The target is a bacterial DUF6922 domain-containing protein.

Target sequence: MKTRTKNLNLPLFFKPLFWSHDFSSLDPQRHKKTIIVNSINYGEWKHWIWIVKFYGGKEVKKMIEEIPKTEFRAPALKLISLLLGIEKLKYASRSDYLKSQTNI

Starting minibinder sequence: LKGRKFKSAEELVEASPGVDDLSVADAADFVDQMFKRADRLEAEGSPQARAELKELLAAEIRTLRKIKRQFDRYFELLNQ

A model of the two together, with the target as the first chain:
Amino acid sequence: MKTRTKNLNLPLFFKPLFWSHDFSSLDPQRHKKTIIVNSINYGEWKHWIWIVKFYGGKEVKKMIEEIPKTEFRAPALKLISLLLGIEKLKYASRSDYLKSQTNI
Amino acid sequence: LKGRKFKSAEELVEASPGVDDLSVADAADFVDQMFKRADRLEAEGSPQARAELKELLAAEIRTLRKIKRQFDRYFELLNQ
Repeated sequence: MKTRTKNLNLPLFFKPLFWSHDFSSLDPQRHKKTIIVNSINYGEWKHWIWIVKFYGGKEVKKMIEEIPKTEFRAPALKLISLLLGIEKLKYASRSDYLKSQTNI
Repeated sequence: LKGRKFKSAEELVEASPGVDDLSVADAADFVDQMFKRADRLEAEGSPQARAELKELLAAEIRTLRKIKRQFDRYFELLNQ
């Protein structure tokens, strides 16, 4: 019936991100916030890809918007926000800025 | 490669082994430094700062497009 609980364990490649935890006790459903925060702050591309595939892009966006920004490392938060479309480049129209410089 | 604009940003994807193999930490630090430098140049506002900002913004766009292509290729693009 709930073989999903056993199949929902984090892939082993997550273990280094949670060295201070009992890794086998981490549950992607119950520990979603911790897993997302640590993956963004300290994860590699495979961790970032996994949380987006597992939780879905909309849920990861929601968590990023709801969790205080101070819980994230600013460079990592910025990068994943740009990749997920939560944040856009600082200049609304970089093409317009570049055209302005070209006309000089 | 350049000059050929595919139908979408996703089709600009190509497997470049060098720069595209940056760790998340290195990519994030690189992007963060570019944003911080852009902020400083914008605040300075001198003619020299504006010229450097123009070059920086062009480099930023190219870099982020490469990173995004690699990221999107590893899973279905949902947020396009």

Every structure and binding outcome we discuss is computed, not measured.

## Variant 1: A25K

Computationally, the binder carrying A25K binds comparably to the starting design. Neither alanine nor lysine at this spot in helix 2 makes lasting contact with the target, which may be why the swap matters so little. The starting design remains the current lead.

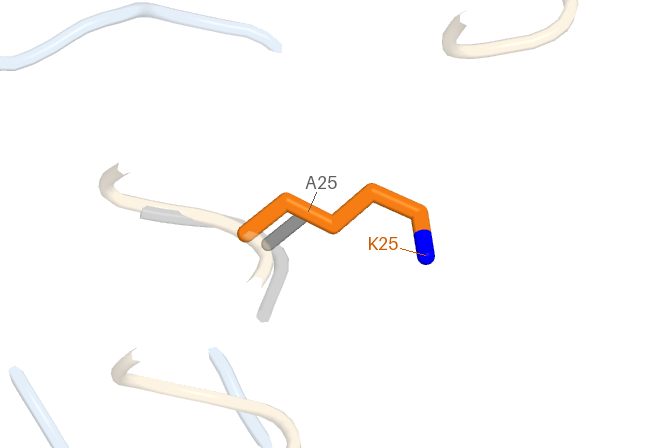
Here is A25K, old side chain gray and new one orange, with no target residue (blue in these close-ups) near enough to draw. Each close-up shows one of several predicted models, with close polar atoms joined by dashes; some don't hold up in repeat predictions, and the text doesn't count them.

## Variant 2: E42K

All told, the E42K variant is predicted to bind more weakly. Glu42, in the binder's helix 2, grazes target Tyr91. Lysine loses that touch, and the binder shifts. A positive charge may be unwelcome near target Lys90 and Arg94.

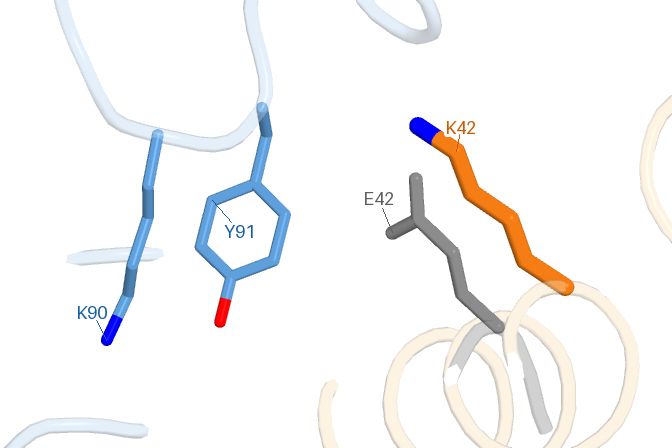
E42K is shown with target Lys90 and Tyr91.

## Variant 3: E42Y

Once E42Y is in the sequence, predicted affinity is about unchanged. The tyrosine rests against target Tyr91, and binder Asp39 gains a hydrogen bond to that residue, while binder Leu57 leaves target Arg94. So position 42 apparently doesn't require a negative charge, though the current lead keeps glutamate.

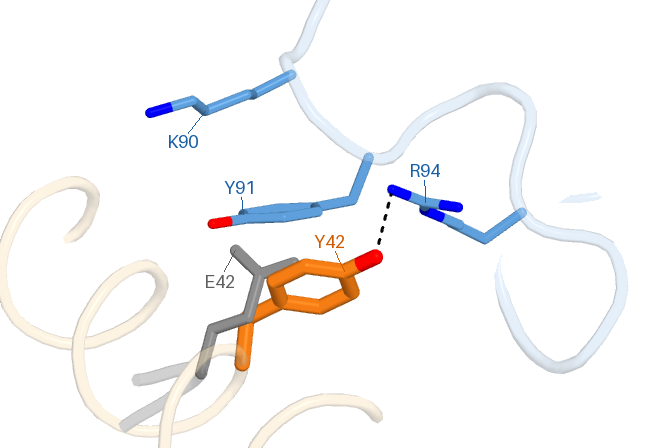
E42Y appears beside target Lys90, Tyr91 and Arg94.

## Variant 4: R50F

The modelled interaction of the R50F variant loses strength against the current lead. Arg50, in the binder's helix 3, only brushes target Gln101, and phenylalanine finds no stable partner. Perhaps this peripheral spot prefers a polar side chain, but the contacts say little.

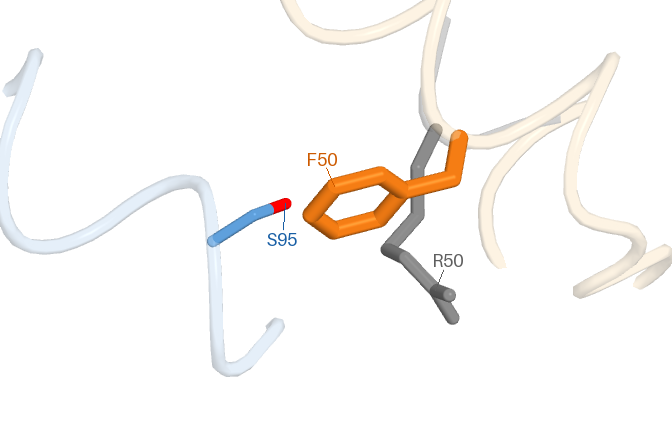
R50F is shown with target Ser95, the old binder overlaid on the new pose.

## Variant 5: E10A

Here is the call for E10A: predicted binding is up. Position 10, in the binder's helix 1, has no persistent target contact before or after, and binder Ala27 actually loses its contact with target Trp45. The contacts don't explain this gain. E10A is carried forward into the current lead.

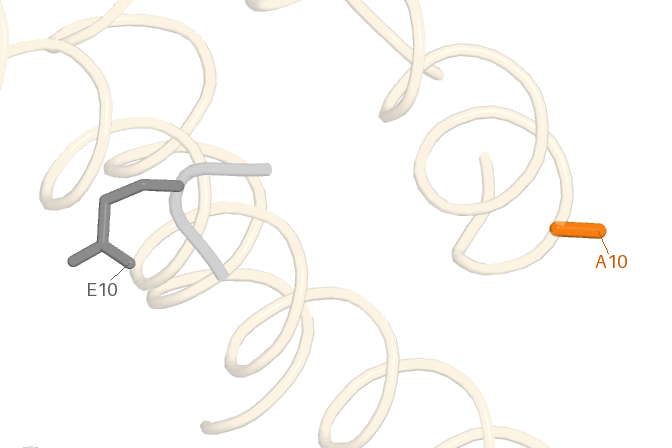
E10A is shown with the old binder overlaid on the new pose and no target residue in range.

## Variant 6: F71L

Here's the takeaway for F71L: computed binding deteriorates. From helix 3, binder Phe71 reaches a hydrophobic cluster of target Trp45, Trp48, Ile49, Leu83 and Leu84. Leucine retains only Trp45 and Ile49, and binder Lys68 loses its hydrogen bond to the backbone of target Leu83. The smaller side chain probably underfills the site.

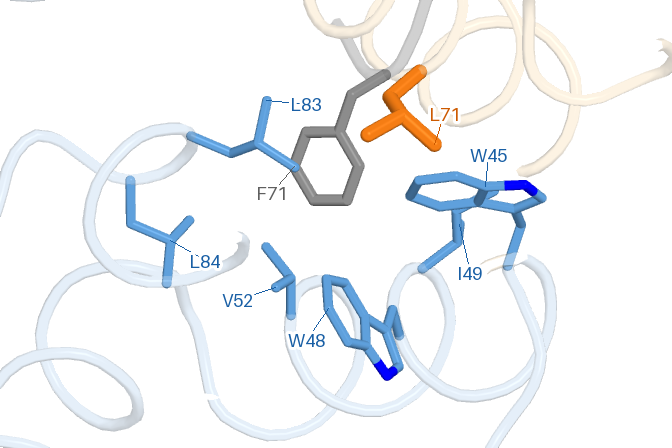
F71L is surrounded by target Trp45, Trp48, Ile49, Val52, Leu83 and Leu84.

## Variant 7: R50K

Computationally, the binder carrying R50K is on a par with the current lead, which keeps arginine. Neither residue holds on to the target here, although binder Glu42 loses a salt bridge to target Arg94. Set beside phenylalanine, this suggests that a flexible, charged side chain suits position 50.

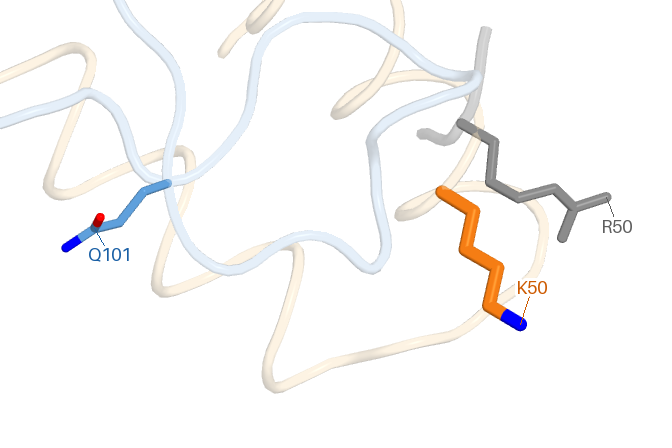
R50K appears with target Gln101.

## Variant 8: I67W

All told, the I67W variant is expected to bind far more weakly. Binder Ile67, in helix 3, nestles among target Trp45, Leu79 and Leu83. Tryptophan keeps only Leu79, and neighbouring binder Lys68 stops packing against target Leu83. The large rings likely cannot fit where isoleucine sits.

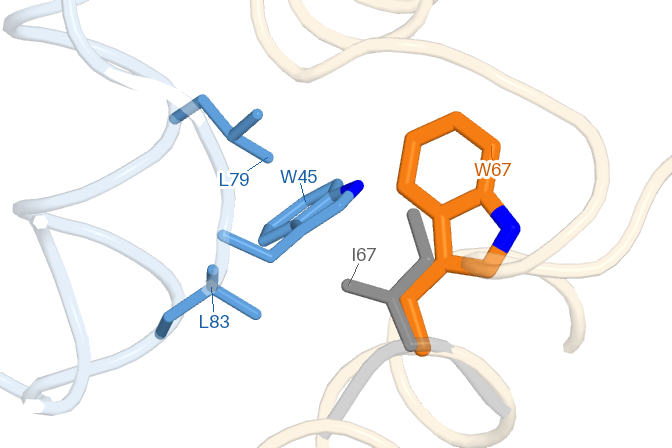
I67W is shown with target Trp45, Leu79 and Leu83.

## Variant 9: D32L

Once D32L is in the sequence, predicted affinity is lower. Both side chains lean on target Pro75 from helix 2, so the local contact doesn't explain it. Farther off, binder Glu42 trades its salt bridge from target Arg94 to Lys90, and binder Lys68 loses its hydrogen bond, which may contribute.

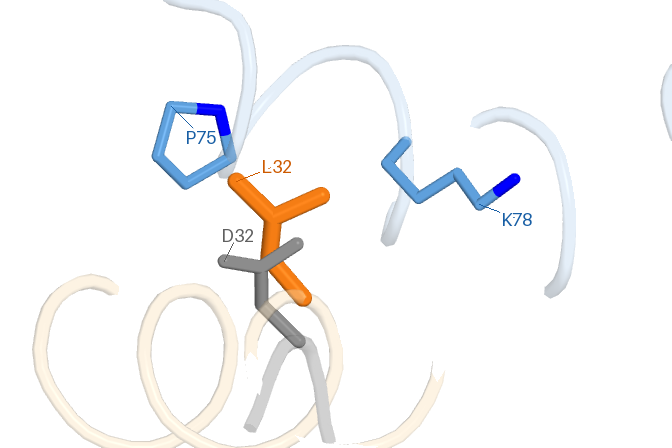
D32L appears beside target Pro75 and Lys78.

## Variant 10: Y74V

The modelled interaction of the Y74V variant keeps the strength of the current lead. Valine, like tyrosine, meets target Ile49 from helix 3, although nearby binder residues shed some contacts. A small hydrophobic group seems sufficient here, but the swap isn't carried forward.

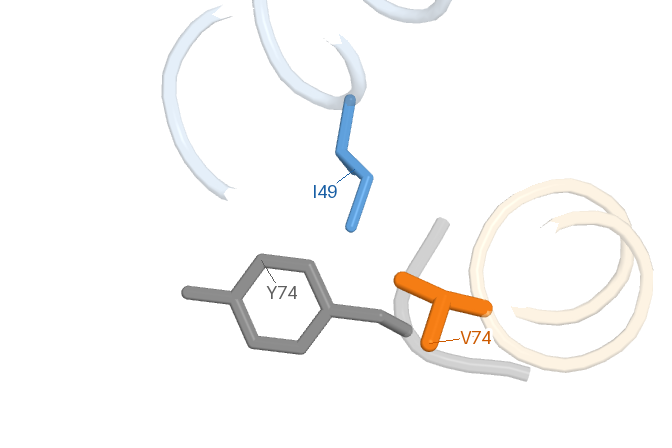
Y74V is shown with target Ile49.

## Variant 11: L22E

Here is the call for L22E: predicted binding is sharply down. This binder loop residue hydrogen-bonds through its backbone to target Trp45, and glutamate preserves that bond. Elsewhere, binder Phe71 loses target Leu84, and binder Leu78 loses a backbone hydrogen bond to target Lys53. Leucine may help organize the binder itself, but that is an inference.

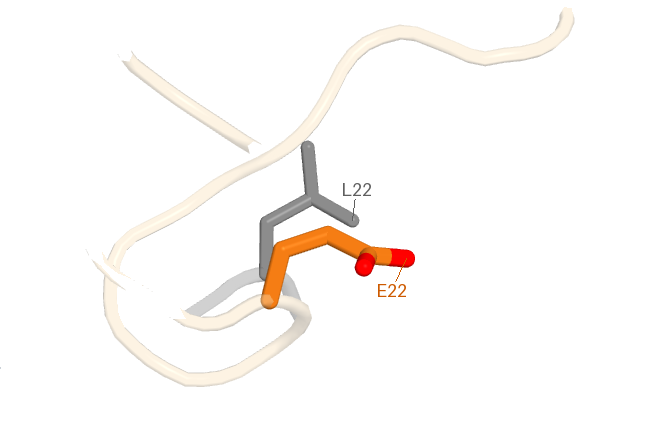
L22E is shown with no target residue close enough to draw.

## Variant 12: D39A

Here's the takeaway for D39A: computed binding holds steady. Alanine removes a salt bridge from helix 2 to target Arg94. Meanwhile, binder Glu42, Leu57 and Ile61 pick up target Lys90, Tyr97 and Ser93, respectively, perhaps compensating. The current lead retains Asp39.

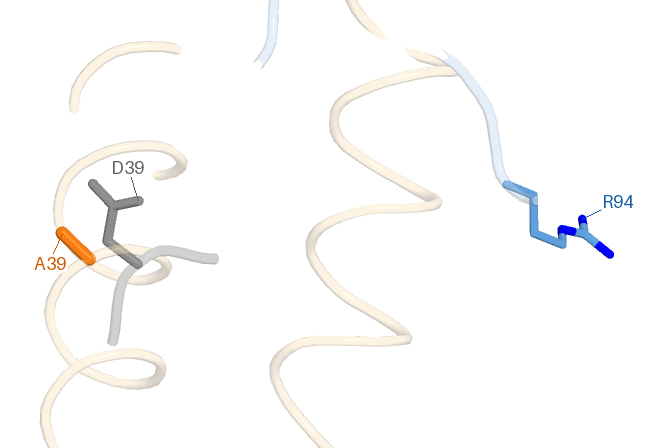
D39A appears with target Arg94.

## Variant 13: F71I

Computationally, the binder carrying F71I compares unfavorably with the current lead. Isoleucine still touches target Trp45, Ile49 and Leu83 but misses Trp48 and Leu84, and binder Lys68 again loses its hydrogen bond. With leucine also falling short, hydrophobicity alone seems insufficient. The reach of the flat ring probably matters.

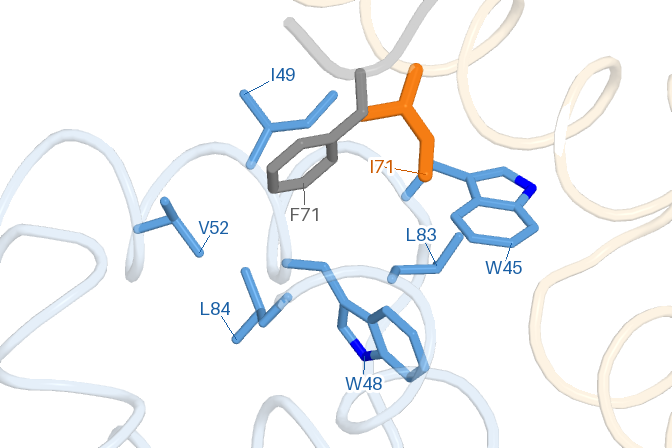
F71I is surrounded by target Trp45, Trp48, Ile49, Val52, Leu83 and Leu84.

## Variant 14: I67Y

All told, the I67Y variant is predicted to bind much more weakly. Tyrosine keeps target Trp45 but gives up Leu79 and Leu83, and the hydrogen bond from binder Lys68 disappears. Notice the contrast: a ring appears to suit position 71, yet both aromatics tried one helical turn away seem too bulky.

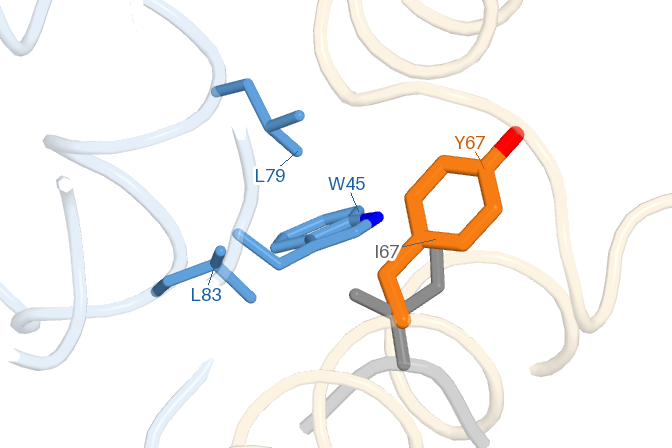
I67Y is shown with target Trp45, Leu79 and Leu83.

## Variant 15: V24A

Once V24A is in the sequence, expected affinity is higher. From helix 2, alanine touches target Glu44, Trp45 and Trp48, just as valine does. Among other adjustments, binder Ala27 regains target Trp45. The smaller side chain may let the helix settle more comfortably against the tryptophans. V24A joins E10A in the current lead.

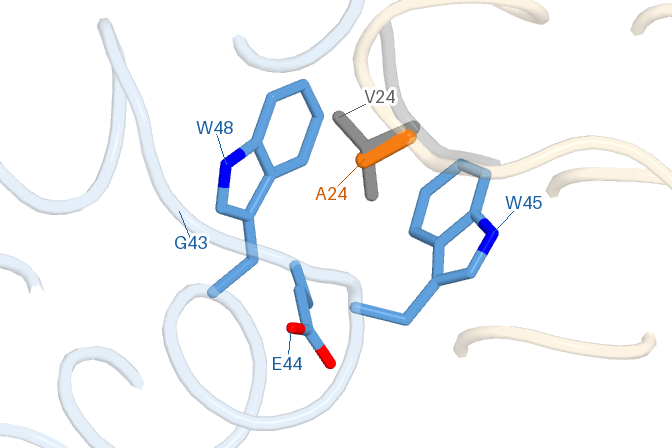
V24A appears with target Gly43, Glu44, Trp45 and Trp48.

## Variant 16: F75M

The modelled interaction of the F75M variant is about as strong as the current lead's. In the loop after helix 3, methionine covers target Ile49, Val52 and Lys53, as phenylalanine does. This patch apparently accepts a flexible hydrophobic chain in place of a ring. Phe75 stays in the binder.

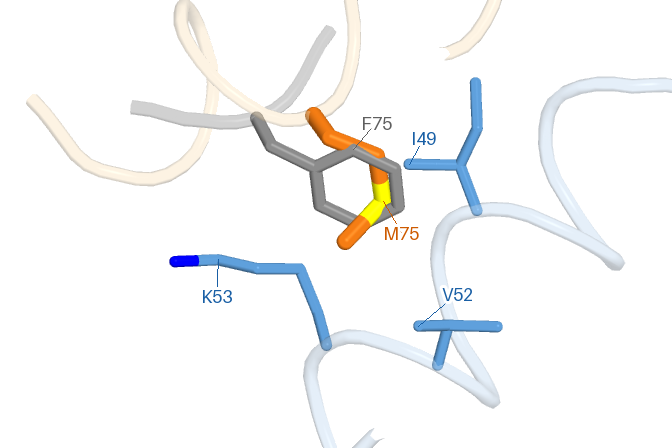
F75M is shown with target Ile49, Val52 and Lys53.

## Variant 17: I61L

Here is the call for I61L: predicted binding is flat. Either isomer in helix 3 lies against target loop residues Ala92 and Ser93, and no other contact changes. Branching seems unimportant here, and the current lead keeps isoleucine.

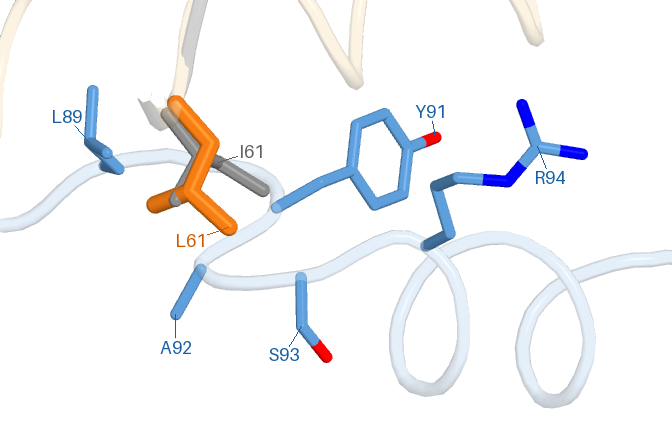
I61L appears with target Leu89, Tyr91, Ala92, Ser93 and Arg94.

## Variant 18: A24F

Here's the takeaway for A24F: computed binding deteriorates. Phenylalanine keeps target Trp45 and Trp48, drops Glu44, and reaches Ile40, Ala76, Leu79 and Ile80. But the binder moves, its Ala27 leaving target Trp45 and its Glu42 leaving target Lys90 and Tyr91. Making room for the ring may cost more than the added contacts return.

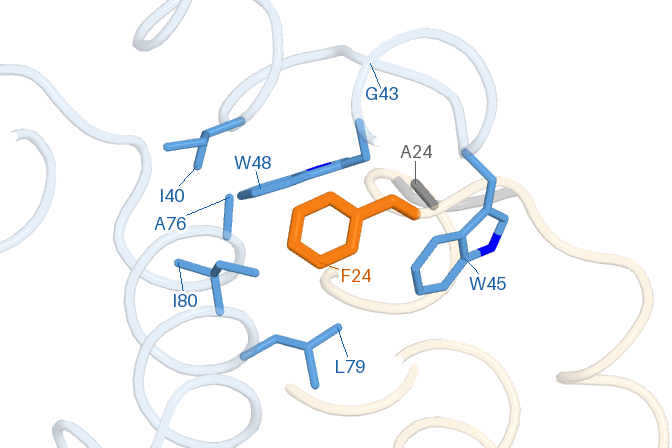
A24F is shown among target Ile40, Gly43, Trp45, Trp48, Ala76, Leu79 and Ile80.

## What the predictions favor

The best design overall carries E10A and V24A, and its predicted binding is far better than the starting design's.

Final sequence: LKGRKFKSAAELVEASPGVDDLSAADAADFVDQMFKRADRLEAEGSPQARAELKELLAAEIRTLRKIKRQFDRYFELLNQ

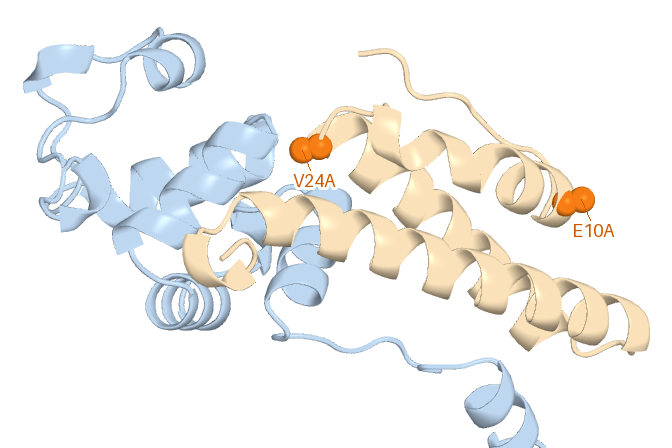
In the whole final complex, the target is pale blue and the binder pale orange, with the E10A and V24A side chains as orange spheres.

So what does this target want? The predictions favor a close fit to its hydrophobic surface around Trp45, Trp48, Ile49, Leu79 and Leu83. On the binder, that means a small alanine at 24, a compact aliphatic isoleucine at 67 and an aromatic phenylalanine at 71. They also favor Ala10, Leu22, Asp32 and arginine or lysine at 50, for less certain reasons. Binder positions 61, 74 and 75 tolerate the hydrophobic alternatives tried, and the salt bridge from 39 looks dispensable.

To preserve predicted affinity, above all avoid bulky aromatics at 67 and glutamate at 22. The predictions also count against phenylalanine at 24 or 50, leucine at 32, lysine at 42, and leucine or isoleucine in place of the ring at 71.